The target was a GYD domain-containing protein from Chloroflexota.

Target sequence: MGFYMIQGRLSKEAFKAMASSDTDRREVVGKMLEQINGKLHGYYFAFGGNDIVAIIEGPDNVSVASVAIAVGSSGTVQNITTTPLLSYEEGIEAIRGANSVTYTPPGQ

Starting nanobody, numbered sequentially along the chain: QVQLQESGGGLVQPGGSLRLSCAASGDFLSILMAGWYRQAPGHQRELVAVKILDIFTRYTESVKGRFTISRDNARKMVYLQMNSLKPEDTAVYYCNAIVVVRVGGYDLLDLYWGQGTQVTVSS

Predicted complex (target, then binder):
Amino acid sequence: MGFYMIQGRLSKEAFKAMASSDTDRREVVGKMLEQINGKLHGYYFAFGGNDIVAIIEGPDNVSVASVAIAVGSSGTVQNITTTPLLSYEEGIEAIRGANSVTYTPPGQ
Amino acid sequence: QVQLQESGGGLVQPGGSLRLSCAASGDFLSILMAGWYRQAPGHQRELVAVKILDIFTRYTESVKGRFTISRDNARKMVYLQMNSLKPEDTAVYYCNAIVVVRVGGYDLLDLYWGQGTQVTVSS
């Protein structure tokens, strides 16, 4: 199981459609994730380069990518990006592991 | 305005086969994801199978190799072929779908459920 940040953009038309719809977007997204043995942890509207941000949990990259590809191909969300996340503990473990890796930058 | 209706349930002996059908009707553009769930008396509804477009299929462990989810986009149908049925497969089976619907000239994803069909496996 891993955590992912999903970001995307919505057209003006998509925002209007959401205002007209009775369906909670979190219910739809939550069910999609449940069907791949995942979970929706948060769904946010954003003001910046993206319009939506979701924090999700999924079992593996292929399962998560399949949902992202399907949503992207539907045309309902634009420019979907998926960023795998590390917990703080995992990040610290990776940082400490880097101390044991020998790397020689180009030109040295 | 989208409706899902299951059919094909019934009584079958252990080792037998059934094919469940889920007919989608109403005003929608396409089925993005389709799934089958089941609920036995005294149990929570559990996922049985899911199909995302033609790119991803997943089964719960207890039905792998015995059940096959498929879809016919032209006929707006989703199927569950159930082979080698066991008494433990006895349940009400529900289909669901996440579909692309047009609302006010724009496309959204929406979620629909069927009403269920009974499958009983006993001798």

All structures and binding outcomes here came from computation, not experiment.

## Step 1: position 56

We began with F56T in CDR2, and the predicted effect was negative. The binder's Phe56 had rested against target Ile36, Ser63 and Ser66, whereas threonine kept only a hydrogen bond to Ser66. Binder Arg58 gained a bond to Ser63, but these polar contacts apparently could not replace the ring's broad packing.

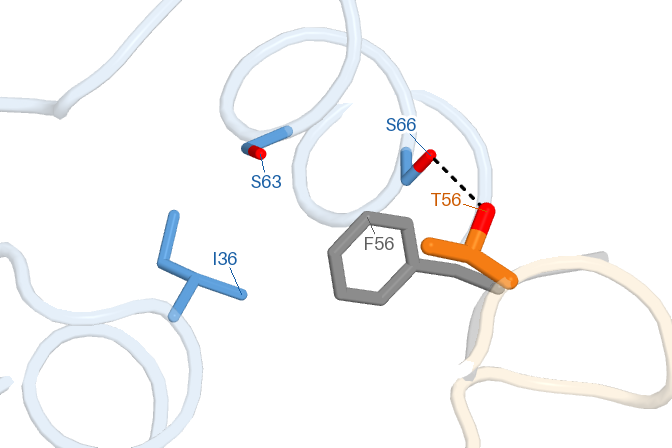
F56T beside target Ile36, Ser63 and Ser66, with the old side chain gray, the new one orange and target residues blue. These views use one predicted model apiece and draw its polar contacts as dashes; the text follows the consensus of the predictions, so the two can differ.

## Step 2: positions 55 and 111

Together, I55V and L111F were predicted to be neutral. In CDR2, the shorter valine let go of target Ser66 and Ile69. In CDR3, phenylalanine added target Glu27 and Val28 to leucine's contact with Lys31. Gain and loss may have cancelled, and we kept the starting design as the reference.

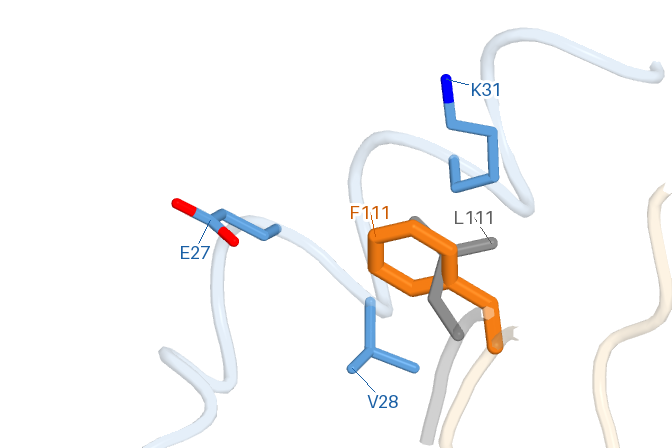
L111F with target Glu27, Val28 and Lys31.

## Step 3: positions 56 and 58

The CDR2 pair F56K and R58Y was predicted to be strongly deleterious. Lysine still reached target Ser63 and Ser66, but tyrosine only grazed Gln35. Both original residues had leaned on target Ile36, and neither replacement did, which may have left that hydrophobic side chain poorly covered.

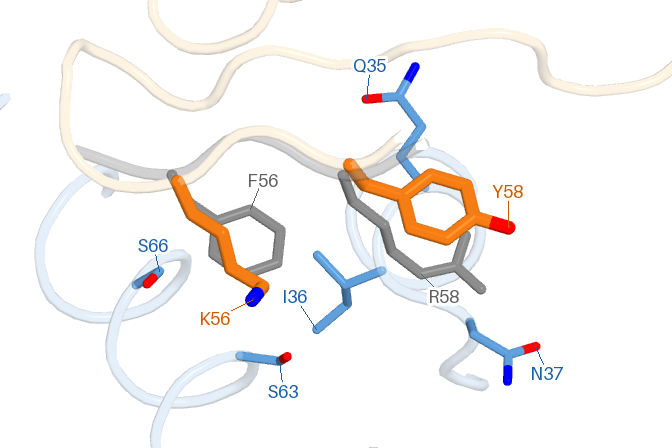
F56K and R58Y near target Gln35, Ile36, Ser63 and Ser66.

## Step 4: positions 106 and 111

For Y106R with L111M, both in CDR3, the predicted effect was strongly negative. Tyrosine had contacted target Glu13, Lys16 and Ala17, and leucine had met Lys31. The mutant could not be placed reliably, so we had no new contacts to explain the result.

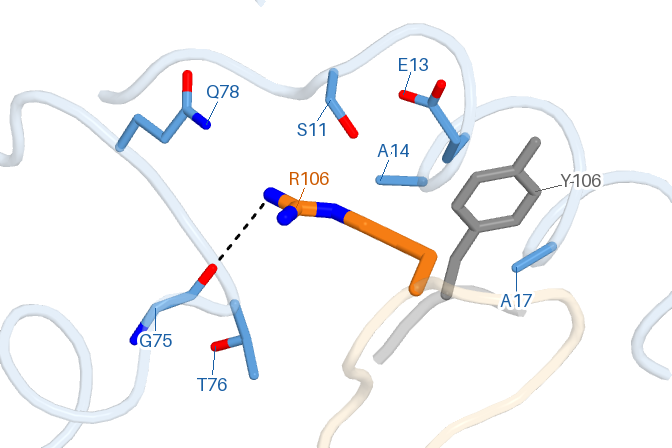
Y106R near target Glu13, Ala14 and Ala17.

## Step 5: position 96

N96L, in CDR3, was predicted to be deleterious. Asparagine had hydrogen-bonded to target Gln35, while the similarly sized leucine hardly met it. Leucine's side chain cannot form hydrogen bonds, so the likely cost was depriving the glutamine of a polar partner.

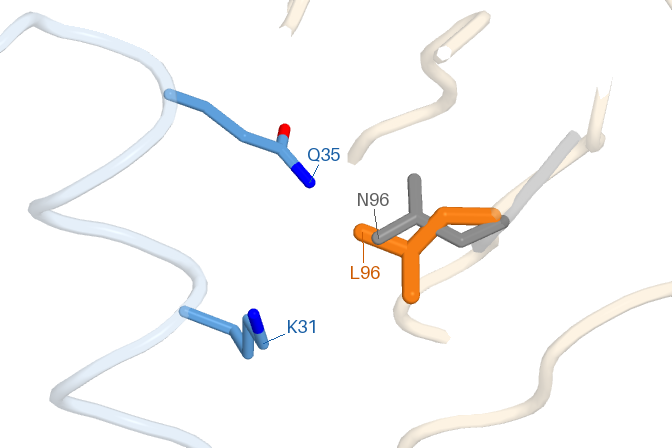
N96L with target Lys31 and Gln35.

## Step 6: positions 52 and 106

Combining I52Y in CDR2 with Y106F had a strongly negative predicted effect. Isoleucine had sat against target Ser66, and the original tyrosine along Glu13, Lys16 and Ala17. With no trustworthy model of the complex, we could not tell whether added bulk at 52 or the missing hydroxyl at 106 mattered.

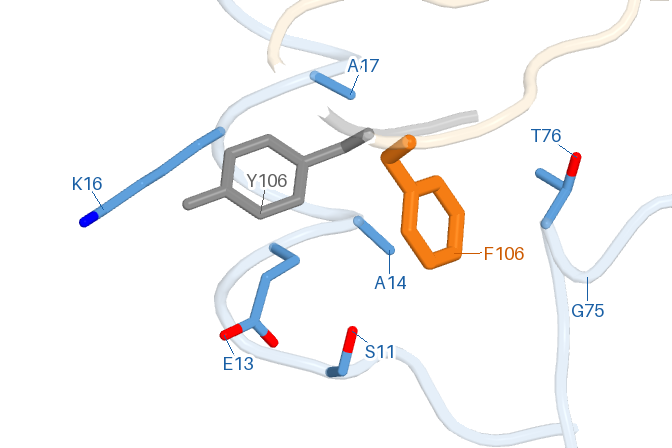
Y106F near target Glu13, Lys16 and Ala17.

## Step 7: positions 106 and 109

Y106A and L109P, both in CDR3, were jointly predicted to be deleterious. Alanine touched target Glu13 and Ala14, giving up Lys16 and Ala17. Proline preserved leucine's backbone hydrogen bond to target Arg25 and its packing with Met32 and Thr76. Elsewhere, the binder's framework Tyr37 lost its bond to target Glu34. These shifts did not single out either mutation.

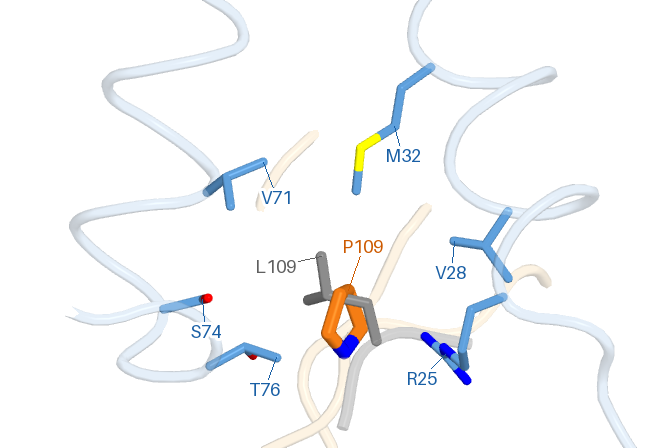
L109P among target Arg25, Met32 and Thr76.

## Step 8: positions 50 and 55

With V50I and I55V in CDR2, the predicted effect was strongly negative. Position 50 had packed against target Gln35, and position 55 against Ser66 and Ile69. Each side chain changed by only one carbon, yet the modelled arrangement became unreliable, leaving the cause unresolved.

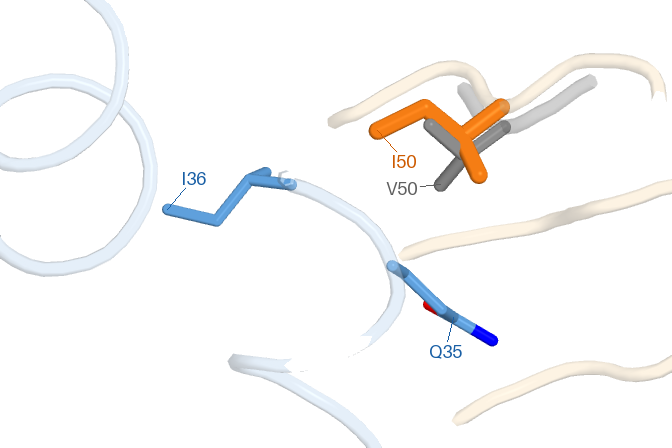
V50I beside target Gln35 and Ile36.

## Step 9: positions 96 and 109

N96E plus L109I was predicted to be strongly deleterious. These mutations put a charge on the binder's partner for target Gln35 and moved the branch point of the leucine lying against Met32 and Thr76. Either might have disturbed CDR3, but no dependable pose emerged to show how.

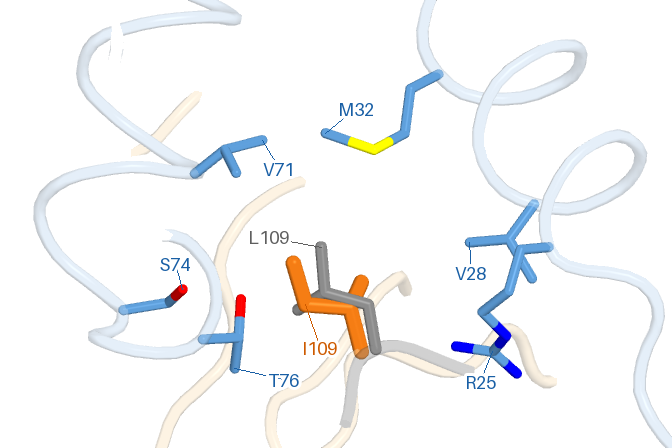
L109I near target Arg25, Met32 and Thr76.

## Step 10: position 108

The predicted effect of L108W in CDR3 was negative. Tryptophan retained leucine's contacts with target Ala17 and Met18 and extended to Ser21 and Arg25. However, binder Asp110 lost both its hydrogen bond and its packing with target Thr23. The large ring probably gained surface at its neighbor's expense.

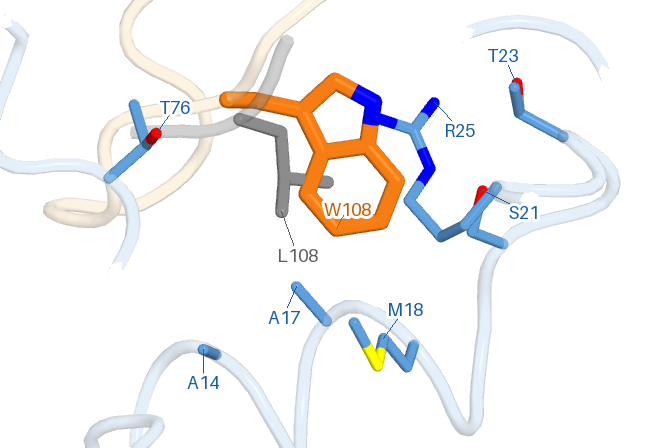
L108W with target Ala17, Met18, Ser21, Thr23 and Arg25.

## Step 11: positions 56 and 106

F56Y with Y106Q was predicted to be beneficial. Tyr56 kept the aromatic packing against target Ile36, Ser63 and Ser66, adding a hydrogen bond to Ser63. Gln106 gave up target Lys16 but picked up Ala14 and a bond to Ser11. Binder Tyr37 also engaged target Gln35. We could not divide the credit, and both mutations entered the reference.

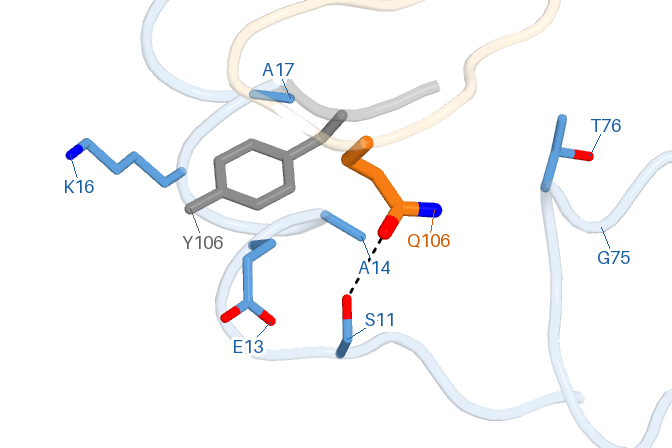
Y106Q near target Ser11, Glu13, Ala14 and Ala17.

## Step 12: position 106

For Q106A, the predicted effect was positive, so alanine was carried forward. It dropped glutamine's hydrogen bond to target Ser11 and its contact with Ala17, keeping just Glu13 and Ala14. Fewer contacts do not explain an improvement, though a small side chain may have settled more easily against this helix.

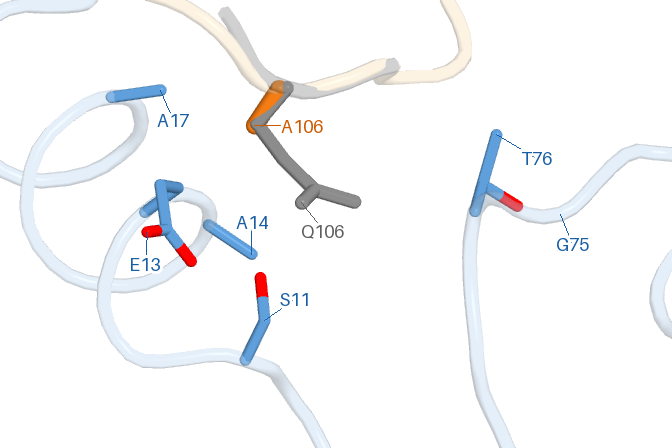
Q106A near target Ser11, Glu13, Ala14 and Ala17.

## Step 13: position 56

On its own, Y56K was predicted to be strongly deleterious. Lysine stayed near target Ser63 and Ser66 but lost the Ile36 contact and the Ser63 hydrogen bond. Binder Ile52 and Ile55 also lost packing. As with threonine earlier, the inference was that this site suited an aromatic ring.

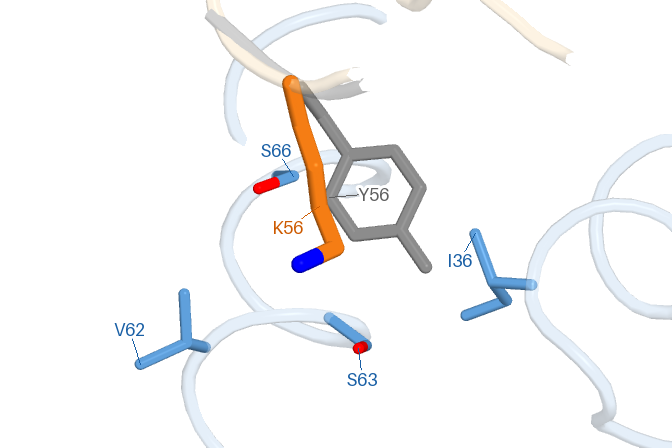
Y56K with target Ile36, Ser63 and Ser66.

## Step 14: positions 32 and 98

L32F in CDR1 and I98M in CDR3 had a strongly negative predicted effect. Phenylalanine added target Met32 and Ser74 to Ala70 and Val71, while methionine spread from target Met32 to Val28 and Lys31. Meanwhile, binder Ile52 left target Ser66 and Val67, and binder Tyr37 lost its Glu34 bond. Extra bulk may have pushed these neighbors away.

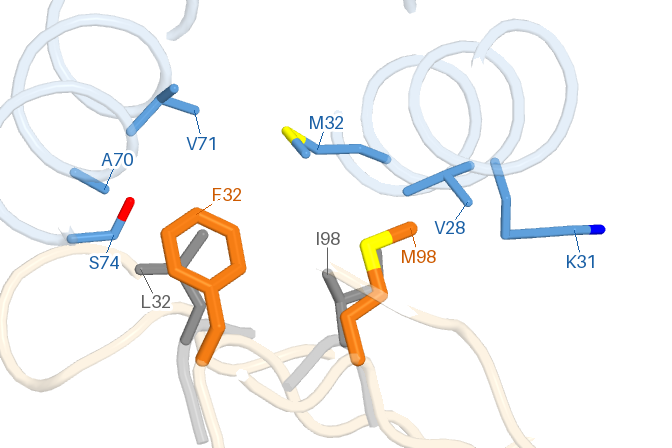
L32F and I98M among target Val28, Lys31, Met32, Ala70, Val71 and Ser74.

## Step 15: position 106

Restoring tyrosine with A106Y was predicted to be deleterious. Beyond alanine's contacts with target Glu13 and Ala14, it reached Ala17 and hydrogen-bonded to the Thr76 backbone, but binder Val103 lost Ala17. A small residue again seemed preferable. That cast suspicion on the proline in step 7, although the background had differed.

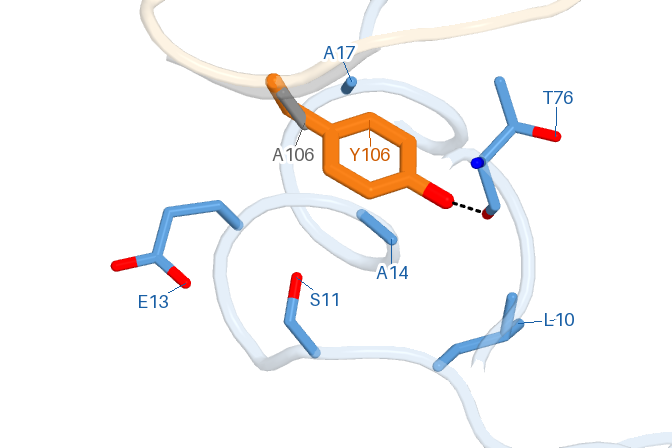
A106Y with target Glu13, Ala14, Ala17 and Thr76.

## Step 16: positions 52 and 107

The predicted effect of I52L with D107N was positive. Leu52 added target Ala70 to Ser66 and Val67. In CDR3, aspartate had only brushed target Ser74 and Thr76, whereas asparagine packed against Thr76 and hydrogen-bonded to the Ser74 backbone, plausibly because its amide can donate to a carbonyl. Binder Asp110 gained a salt bridge with target Arg25, although binder Tyr56 lost its Ser63 bond. Both mutations joined the reference, their separate contributions unknown.

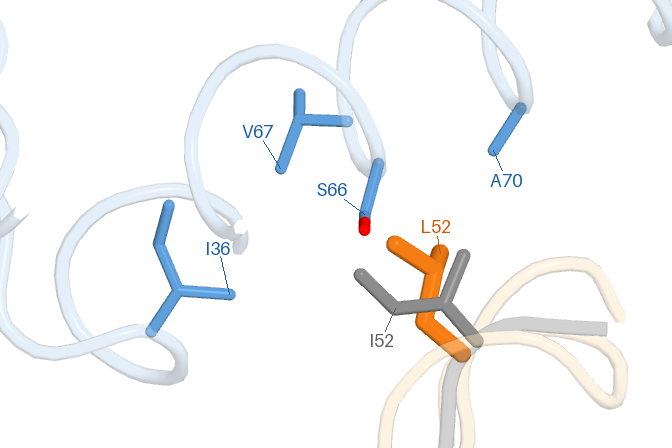
I52L with target Ser66, Val67 and Ala70.

## Step 17: position 103

V103L, in CDR3, was predicted to be neutral. Both side chains rested on target Ala17, and the extra carbon found no new partner. The reference kept valine.

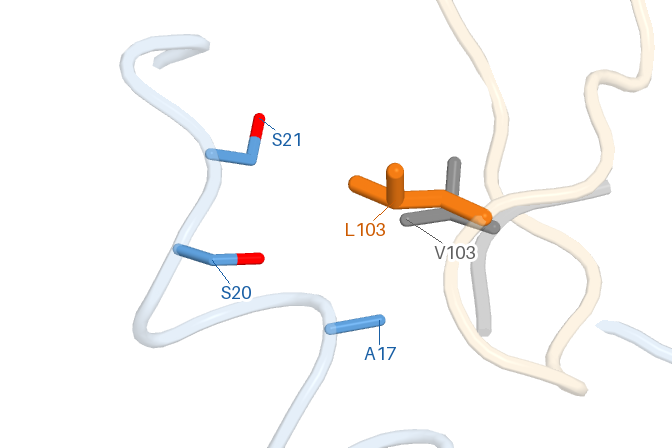
V103L near target Ala17, Ser20 and Ser21.

## What the predictions favored

The best design came from step 16 and differed from the start by I52L, F56Y, Y106A and D107N. It had a confidently modelled interface and was predicted to be far better than the original.

Final sequence: QVQLQESGGGLVQPGGSLRLSCAASGDFLSILMAGWYRQAPGHQRELVAVKLLDIYTRYTESVKGRFTISRDNARKMVYLQMNSLKPEDTAVYYCNAIVVVRVGGANLLDLYWGQGTQVTVSS

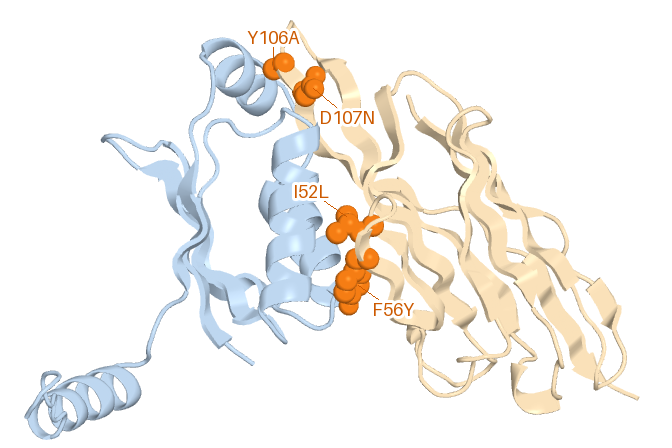
The final complex, with the target pale blue, the binder pale orange and the changed side chains as orange spheres.

So what did this target want? In CDR2, the predictions favored an aromatic residue at 56 over target Ile36, Ser63 and Ser66, with aliphatic residues at 52, 53 and 55 along the helix from Ser66 to Ala70. Target Gln35 was served by polar partners, binder Asn96 and Tyr37, with binder Met33 and Val50 packed around it.

In CDR3, they favored a small residue at 106 and, as part of a pair, a neutral amide at 107. Binder Leu108 covered target Ala17 and Met18, the Leu109 backbone bonded to Arg25, and acidic Asp110 engaged Thr23 and Arg25.

The predictions argued against threonine or lysine at 56, leucine at 96, tryptophan at 108, and enlarging 32 and 98 together. Added contacts were a poor guide when they came at the expense of neighboring ones.